Mutating a minibinder against a Rhodococcus pentapeptide repeat-containing protein

Target sequence: MSSRLSGGRTWRDDPSTAASMFAAFRTVTALHELLWHLTHARHRTYDDDLKAAVDVLVSEITASVDSADPAADLEMYRERVRPILDAVSEDVRASFRAQGDLVDPILVRYADLAGRDLRRLRAVGADLRGASLLGSDLRGVDMAGCDLLGADLRGADVRGADLTDCLFLTRTQLGSTRLDERTRLPRWSA

Starting binder: SKEEVQFVKEVIKHAAYVIEHGGFFLSIKYLLNFIEEAKELAKDMEDKEDFLKQLDELEKKVKKLQ

In silico complex, binder last:
């Protein structure tokens, strides 16, 4: 793919070829991240229609990675993937809130919670997609079933927190946190 | 250059991501090609030994996903 775009020559000798290669890499990386999110969502849903929708998109995006112009399709795939991830997220988060716990209203998508003391908040099944939790204090917080897709957890203190079954949490996000042996982790993180 | 160093770091990060989440995302040929390009760039960098070591290790792990 990158060799096809660069014509097989070293791109250090041709700045326009190098820029094209960097852009191609970022596009393909973004498509692969969509594939990972879809696969994660497929494992977290029992809805056969959502599983079928995931399977269609995985097939199409996989073919797009090898196409002549994968960048042309990236935003279209983001738009088609988003409602599937939303539906799975809502279903999973609702199953965790079925125990009667309410989520504190400041815990929403894209919230700016950087540096805040969040230890007293009710966070089970919260939708924290894209939230800034940079340097926040989450010690001992029950965050089971939260959606953490794209959340910024750098420097967050999750010692003793319960992150069981969080959606879309990556090892990279987790590796940027302060955690200890009391922190409960999603099964994939083991 | 800064752009070249950033690209090498991005390849390392993405390769680690693919390894962690499995190779079931199909063709990894693109990733192996980008690792090779990153290795060529790293040869001229101040931190070349560290970058090349990481890229070699990642390349081996990515090949195992085939």
């Amino acid at each position: 793919m990158s060799s096809r775009l660069s014509g097989g020559r070293t791109w250090r000798d041709d700045p326009s070829t190098a820029a094209s290669m960097f852009a191609a890499f970022r596009t393909v990386t973004a498509l692969h991240e969509l594939l990972w999110h879809l696969t994660h969502a497929r494992h977290r849903t029992y809805d056969d229609d959502l599983k079928a929708a995931v399977d269609v998109l995985v097939s199409e995006i996989t073919a797009s990675v090898d196409s002549a112009d994968p960048a042309a399709d990236l935003e279209m795939y983001r738009e088609r993937v988003r409602p599937i991830l939303d539906a799975v997220s809502e279903d999973v988060r609702a199953s965790f809130r079925a125990q009667g716990d309410l989520v504190d209203p400041i815990l929403v998508r894209y919230a700016d919670l950087a540096g805040r003391d969040l230890r007293r908040l009710r966070a089970v099944g919260a939708d924290l997609r894209g939230a800034s939790l940079l340097g926040s204090d989450l010690r001992g917080v029950d965050m089971a079933g939260c959606d953490l897709l794209g959340a910024d957890l750098r420097g967050a203190d999750v010692r003793g927190a319960d992150l069981t079954d969080c959606l879309f949490l990556t090892r990279t996000q987790l590796g940027s946190t302060r955690l200890d042996e009391r922190t409960r982790l999603p099964r994939w993180s083991a | 250059s800064k752009e070249e160093v950033q690209f090498v770091k991005e390849v390392i990060k993405h390769a680690a991501y693919v390894i962690e989440h499995g190779g079931f995302f199909l063709s990894i040929k693109y990733l192996l090609n980008f690792i090779e390009e990153a290795k060529e760039l790293a040869k001229d960098m101040e931190d070349k030994e560290d970058f090349l070591k990481q890229l070699d290790e990642l390349e081996k792990k990515v090949k195992k996903l085939q």

All structures and binding outcomes here are computed predictions, not measurements.

Is binding tighter or looser after the binder mutations E3R and F7Y?

Prediction: Looser. In the starting baseline, E3 rests against target F22, and F7 against target M21, F22 and F25. The variant cannot be placed reliably; the new charge or hydroxyl may suit this greasy patch poorly.

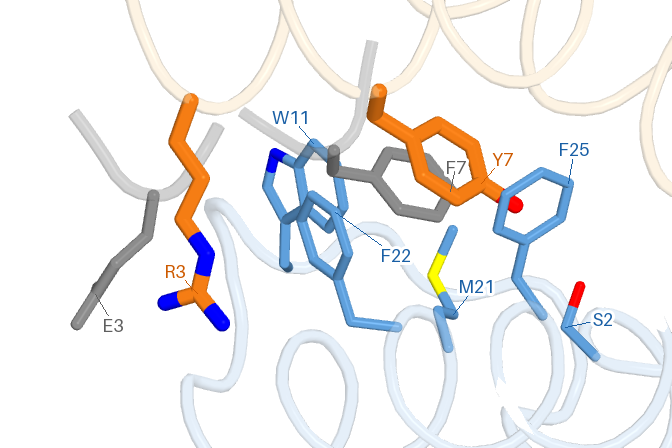
E3R and F7Y near target M21, F22 and F25, with old side chains gray, new ones orange and target residues blue. Throughout, dashed lines are the polar contacts of just the one model drawn; the text follows the consensus of the predictions, so the two can differ.

Are F34H and D44E deleterious to binding?

Prediction: Yes, severely. Baseline F34 meets target M21 and F25, while D44 forms a salt bridge with target R12. No dependable pose remains. Since glutamate preserves the charge, the more polar histidine is the likelier problem.

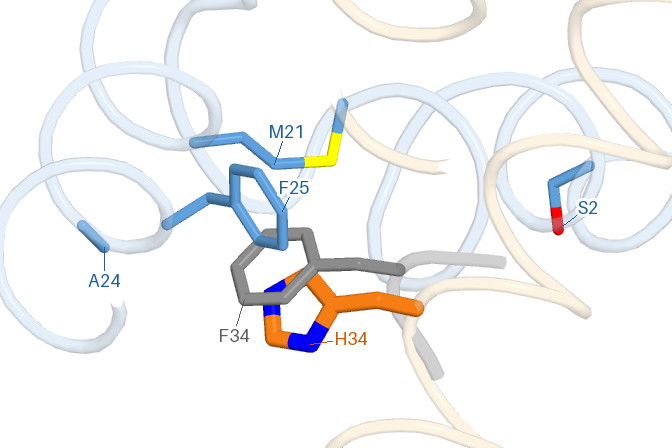
F34H beside target M21, A24 and F25.

Do V11I, E20R and F25L make a better, worse or equivalent binder?

Prediction: Far worse, with an uncertain pose. In the baseline, V11 touches target F25, E20 pairs with target R171, and the binder's own F25 has no lasting partner. Arginine facing arginine plausibly turns attraction into repulsion.

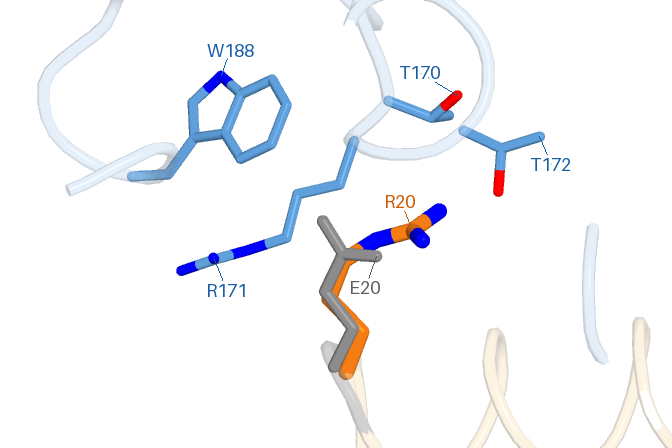
E20R, laid onto the earlier pose, near target T170, R171 and T172.

Assume E4V, H21L and F24T are introduced. Does binding drop?

Prediction: No, it stays about level. Leucine keeps H21's packing against target W36 without its hydrogen bond, suggesting that bond is dispensable. T24 loses a faint touch on target T39, position 4 stays unengaged, and binder F25 gains a backbone hydrogen bond to target T62.

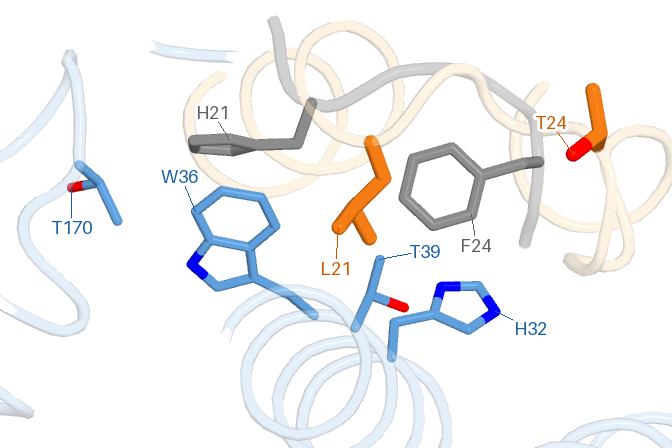
H21L and F24T near target H32, W36 and T39.

Is the binder weaker or stronger with E4T and F25Q?

Prediction: Neither. T4 only grazes target F22, and Q25 finds no steady partner. Binder Y30 gains a hydrogen bond to target D66, without evident benefit.

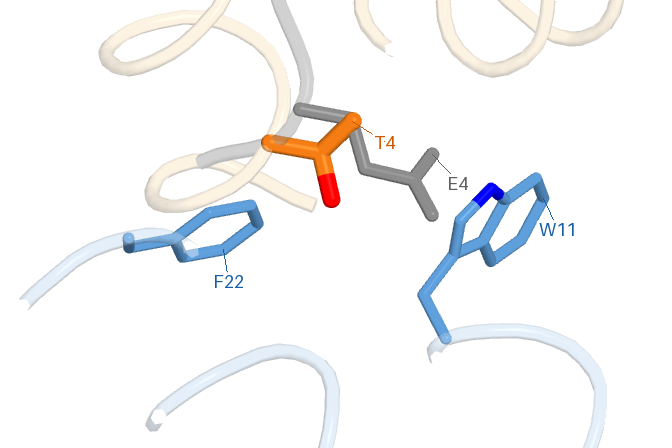
E4T near target W11 and F22.

How would S27I and L41F change engagement with the target?

Prediction: They strengthen it, and both enter the baseline. Where serine merely brushes target H32 and D66, I27 packs against H32 and V65. F41 extends leucine's contact with target W11 to M21 and F22. Larger hydrophobic side chains probably fill space better at one or both sites. Binder F24 and Y30 also gain contacts with target H32 and D66, respectively, although E40 loses its backbone bond to target R12.

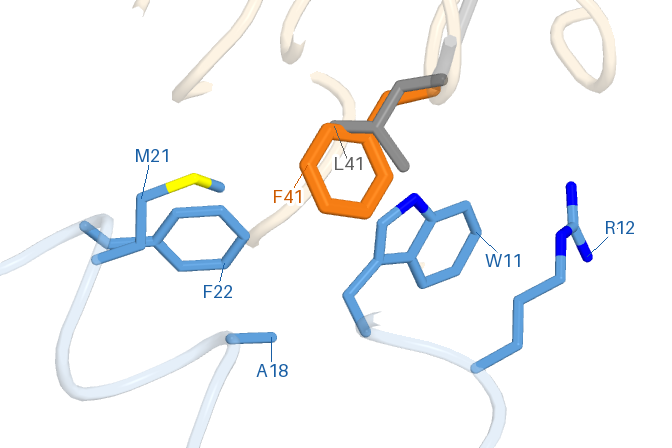
L41F among target W11, M21 and F22.

Is binding tighter or looser after E4V, F24L and D44V?

Prediction: Looser. Baseline F24 now lies against target H32 and L35, whereas leucine only skims L35 and T62. V4 has less contact with target F22, V44 loses light contact with target W11 and R12, and binder F7 leaves target M21. Thinner packing may explain the decline.

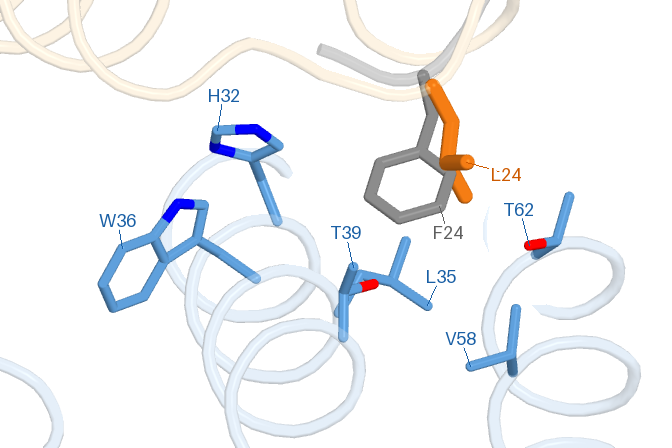
F24L near target H32, L35 and T62.

Are H14F, H21E and E37A deleterious to binding?

Prediction: No, they are highly advantageous, and all join the baseline. E21 retains contact with target W36 and T170 and adds hydrogen bonds to the backbone of target R171 and T172; a carboxylate is well suited to accepting such bonds. F14 still covers target F25, T29 and H32, without histidine's hydrogen bond. A37 touches target W11 as well as M21, removing a charge beside hydrophobic groups. Binder G22 also gains a backbone bond to target H32. This trial cannot separate the contributions.

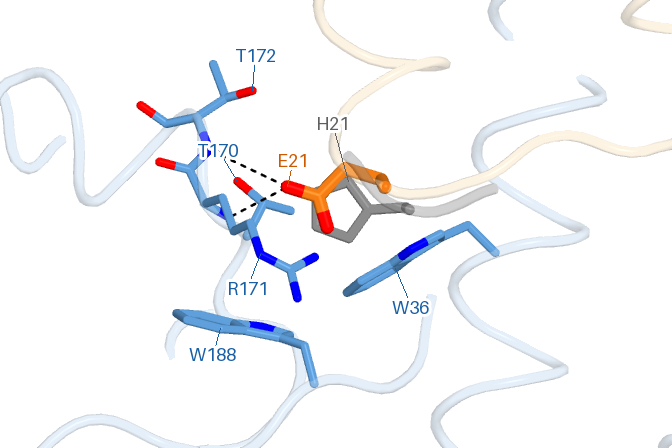
H21E beside target W36, T170, R171 and T172.

Do F7M, V18R and G23Q make a better, worse or equivalent binder?

Prediction: Far worse, with no reliable placement. Baseline F7 covers target M21, F22 and F25, while V18 and, faintly, G23 meet target H32. Losing the ring, crowding that histidine or stiffening the loop could each be responsible.

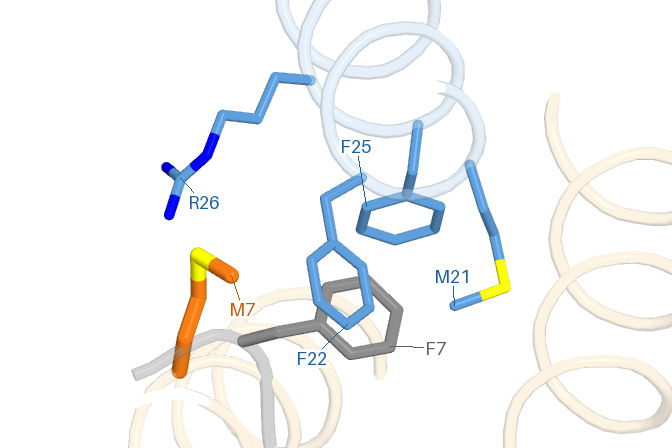
F7M near target M21, F22 and F25.

Suppose E20A and L26K are introduced. Does binding drop?

Prediction: No, it rises, and both are carried forward. K26 trades leucine's contact with target V65 for packing against T62 and D66 and a salt bridge to D66, a plausible source of the gain. A20 keeps the hydrogen bond to target R171, which uses the binder's backbone, and binder E21 adds one to target T172.

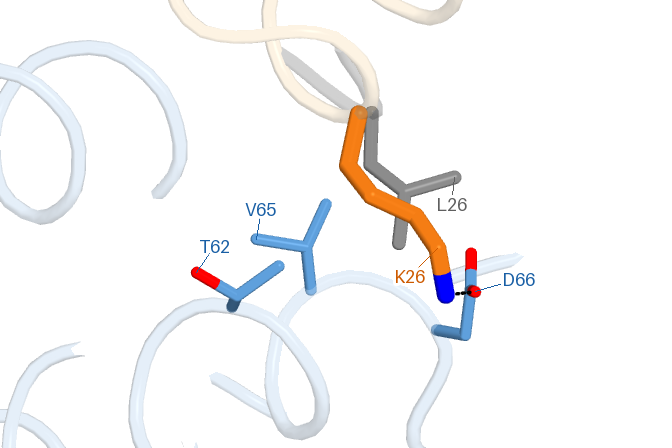
L26K beside target T62, V65 and D66.

Is the binder weaker or stronger with G23L and K43E?

Prediction: Much weaker. Position 23 still grazes target H32, but binder V18, G22 and F24 all lose their hold on that histidine. Glycine may permit a turn that leucine disfavors. Position 43, previously unengaged, just brushes target R12.

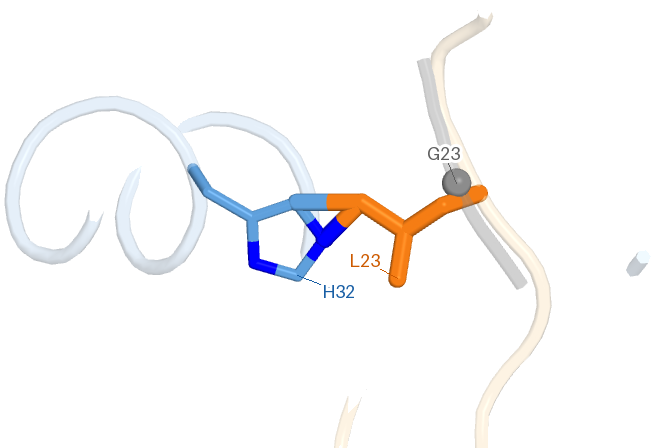
G23L near target H32.

How would F7Y and F14Y change engagement?

Prediction: They weaken it greatly. Y7 keeps its predecessor's partners, but Y14 loses target H32, as do binder Y17 and V18, and A20's bond to target R171 disappears. With new contacts forming near target F22, the added hydroxyls seem to shift the binder's first helix.

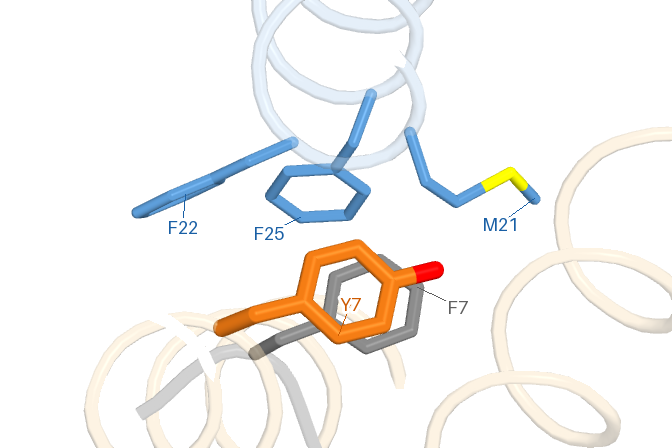
F7Y against target M21, F22 and F25.

Is binding tighter or looser after F14M and N33D?

Prediction: Much looser. M14 still reaches target F25, T29 and H32, while D33 swaps a hydrogen bond to target S3 for a salt bridge with R9. Binder Y30 leaves target V28. These changes hardly explain so large a loss.

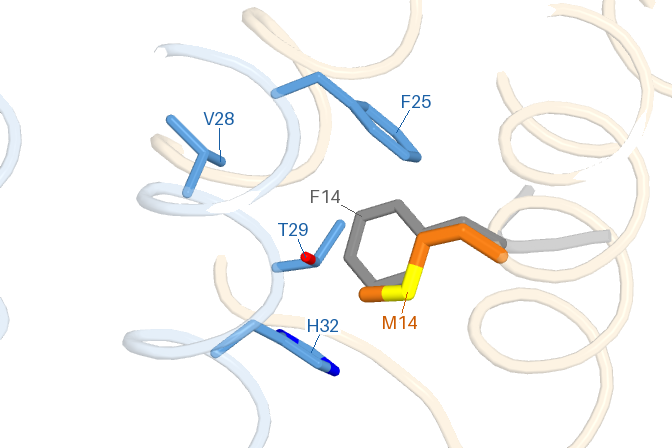
F14M among target F25, T29 and H32.

Are F24N and Y30V deleterious to binding?

Prediction: No, they are roughly neutral. N24 exchanges packing against target H32, L35 and W36 for a hydrogen bond to T62. V30 loses target M1, S3 and D66 but keeps V28 and V65, perhaps the contacts that matter most there.

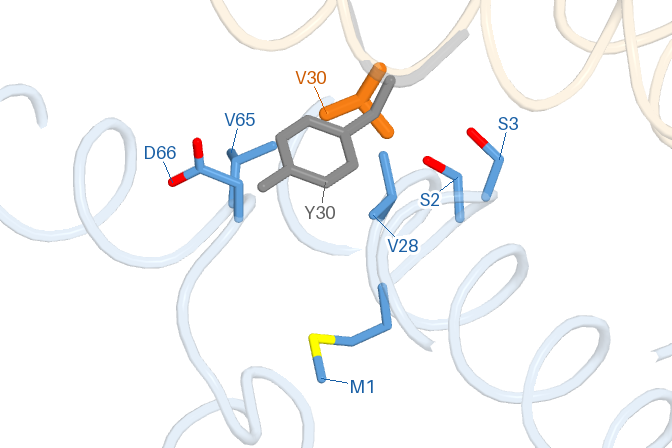
Y30V near target V28, V65 and D66.

Do E36D, K43E and K64A make a better, worse or equivalent binder?

Prediction: About equivalent. None of these positions holds the target in the baseline, and afterward only E43 skims target R12. Tolerance of K43E here points to G23L as the earlier liability.

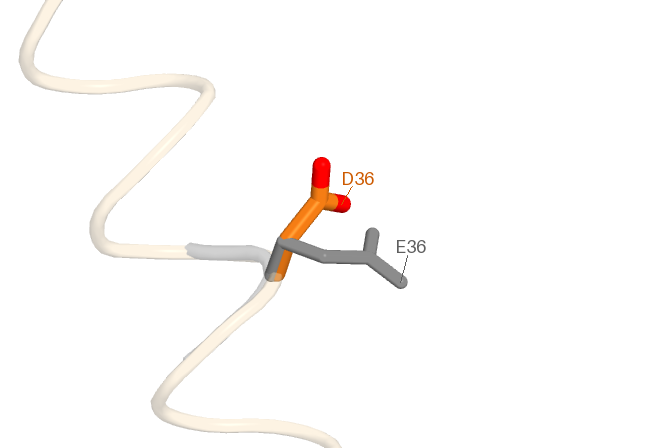
E36D, with no target residue close enough to draw.

Assume I27M and D44Q are introduced. Does binding drop?

Prediction: Yes, it drops. M27 keeps target H32 but trades V28 for L31 and V65. Uncharged Q44 loses the salt bridge with target R12. Either the altered fit or the lost charge pair could account for this.

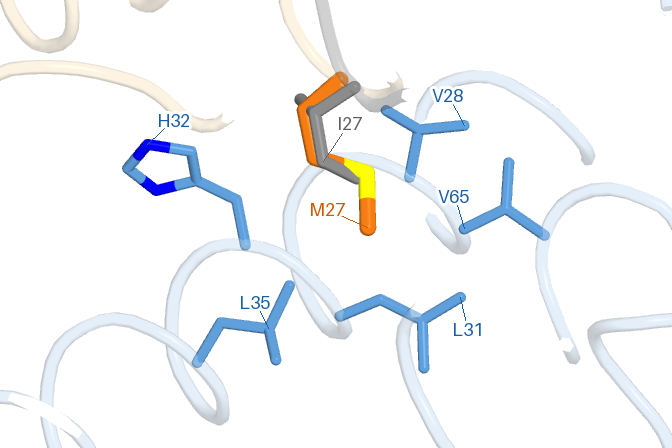
I27M among target V28, L31, H32 and V65.

Is the binder weaker or stronger with E10P and Y30W?

Prediction: Neither. P10 keeps the contact with target F25, although proline usually strains a helix. W30 retains target M1 and V28 and bonds to the backbone of V65, possibly offsetting tyrosine's lost hydrogen bonds.

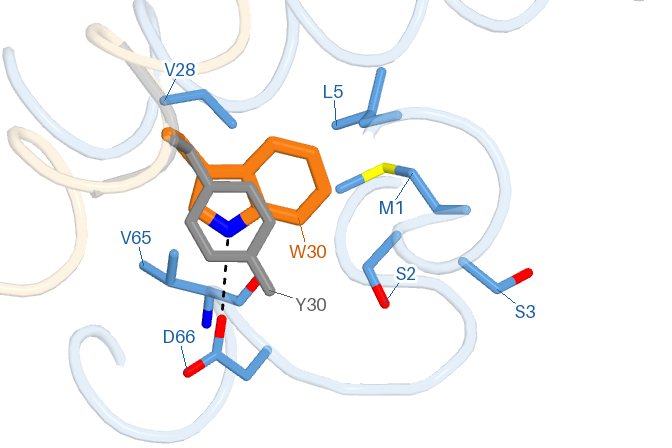
Y30W near target M1, V28 and V65.

How would E21A, Y30F and A42V change engagement?

Prediction: They weaken it sharply. A21 loses glutamate's network with target T170, R171 and T172, including a salt bridge, and scarcely reaches W36. Binder A20 and G22 lose their backbone bonds too. F30 keeps only target V28 and V65, as the tolerated valine does, and position 42 stays off the interface, so E21A is the likeliest cause.

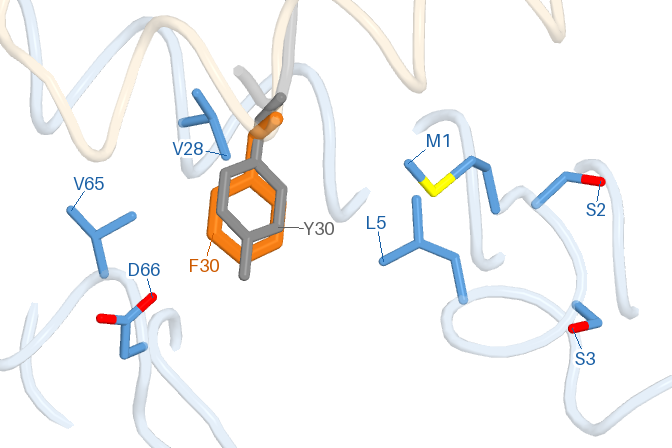
Y30F near target V28, V65 and D66.

The best design, predicted to bind far better than the start, carries H14F, E20A, H21E, L26K, S27I, E37A and L41F: SKEEVQFVKEVIKFAAYVIAEGGFFKIIKYLLNFIEAAKEFAKDMEDKEDFLKQLDELEKKVKKLQ

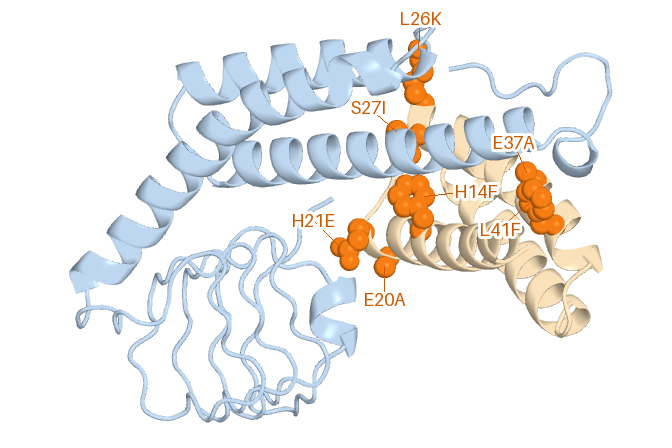
The final complex, with the target pale blue, the binder pale orange and mutated side chains as orange spheres.

The predictions favor hydrophobic cover for target W11, M21, F22 and F25, supplied by phenylalanines at binder positions 7, 14, 34 and 41 and a small alanine at 37. Around target H32, they favor binder V18, I27 and a loop with glycine at 23. Complementary charges complete the interface: binder E21 with target R171, K26 with target D66, and D44 with target R12. Binder position 30 accepts varied side chains that still reach target V28.

Because the mutations come in groups, individual roles remain inferences. With that caution, the predictions argue against tyrosine or methionine at binder positions 7 and 14, arginine at 18 or 20, alanine at 21, bulk at 23 and histidine at 34.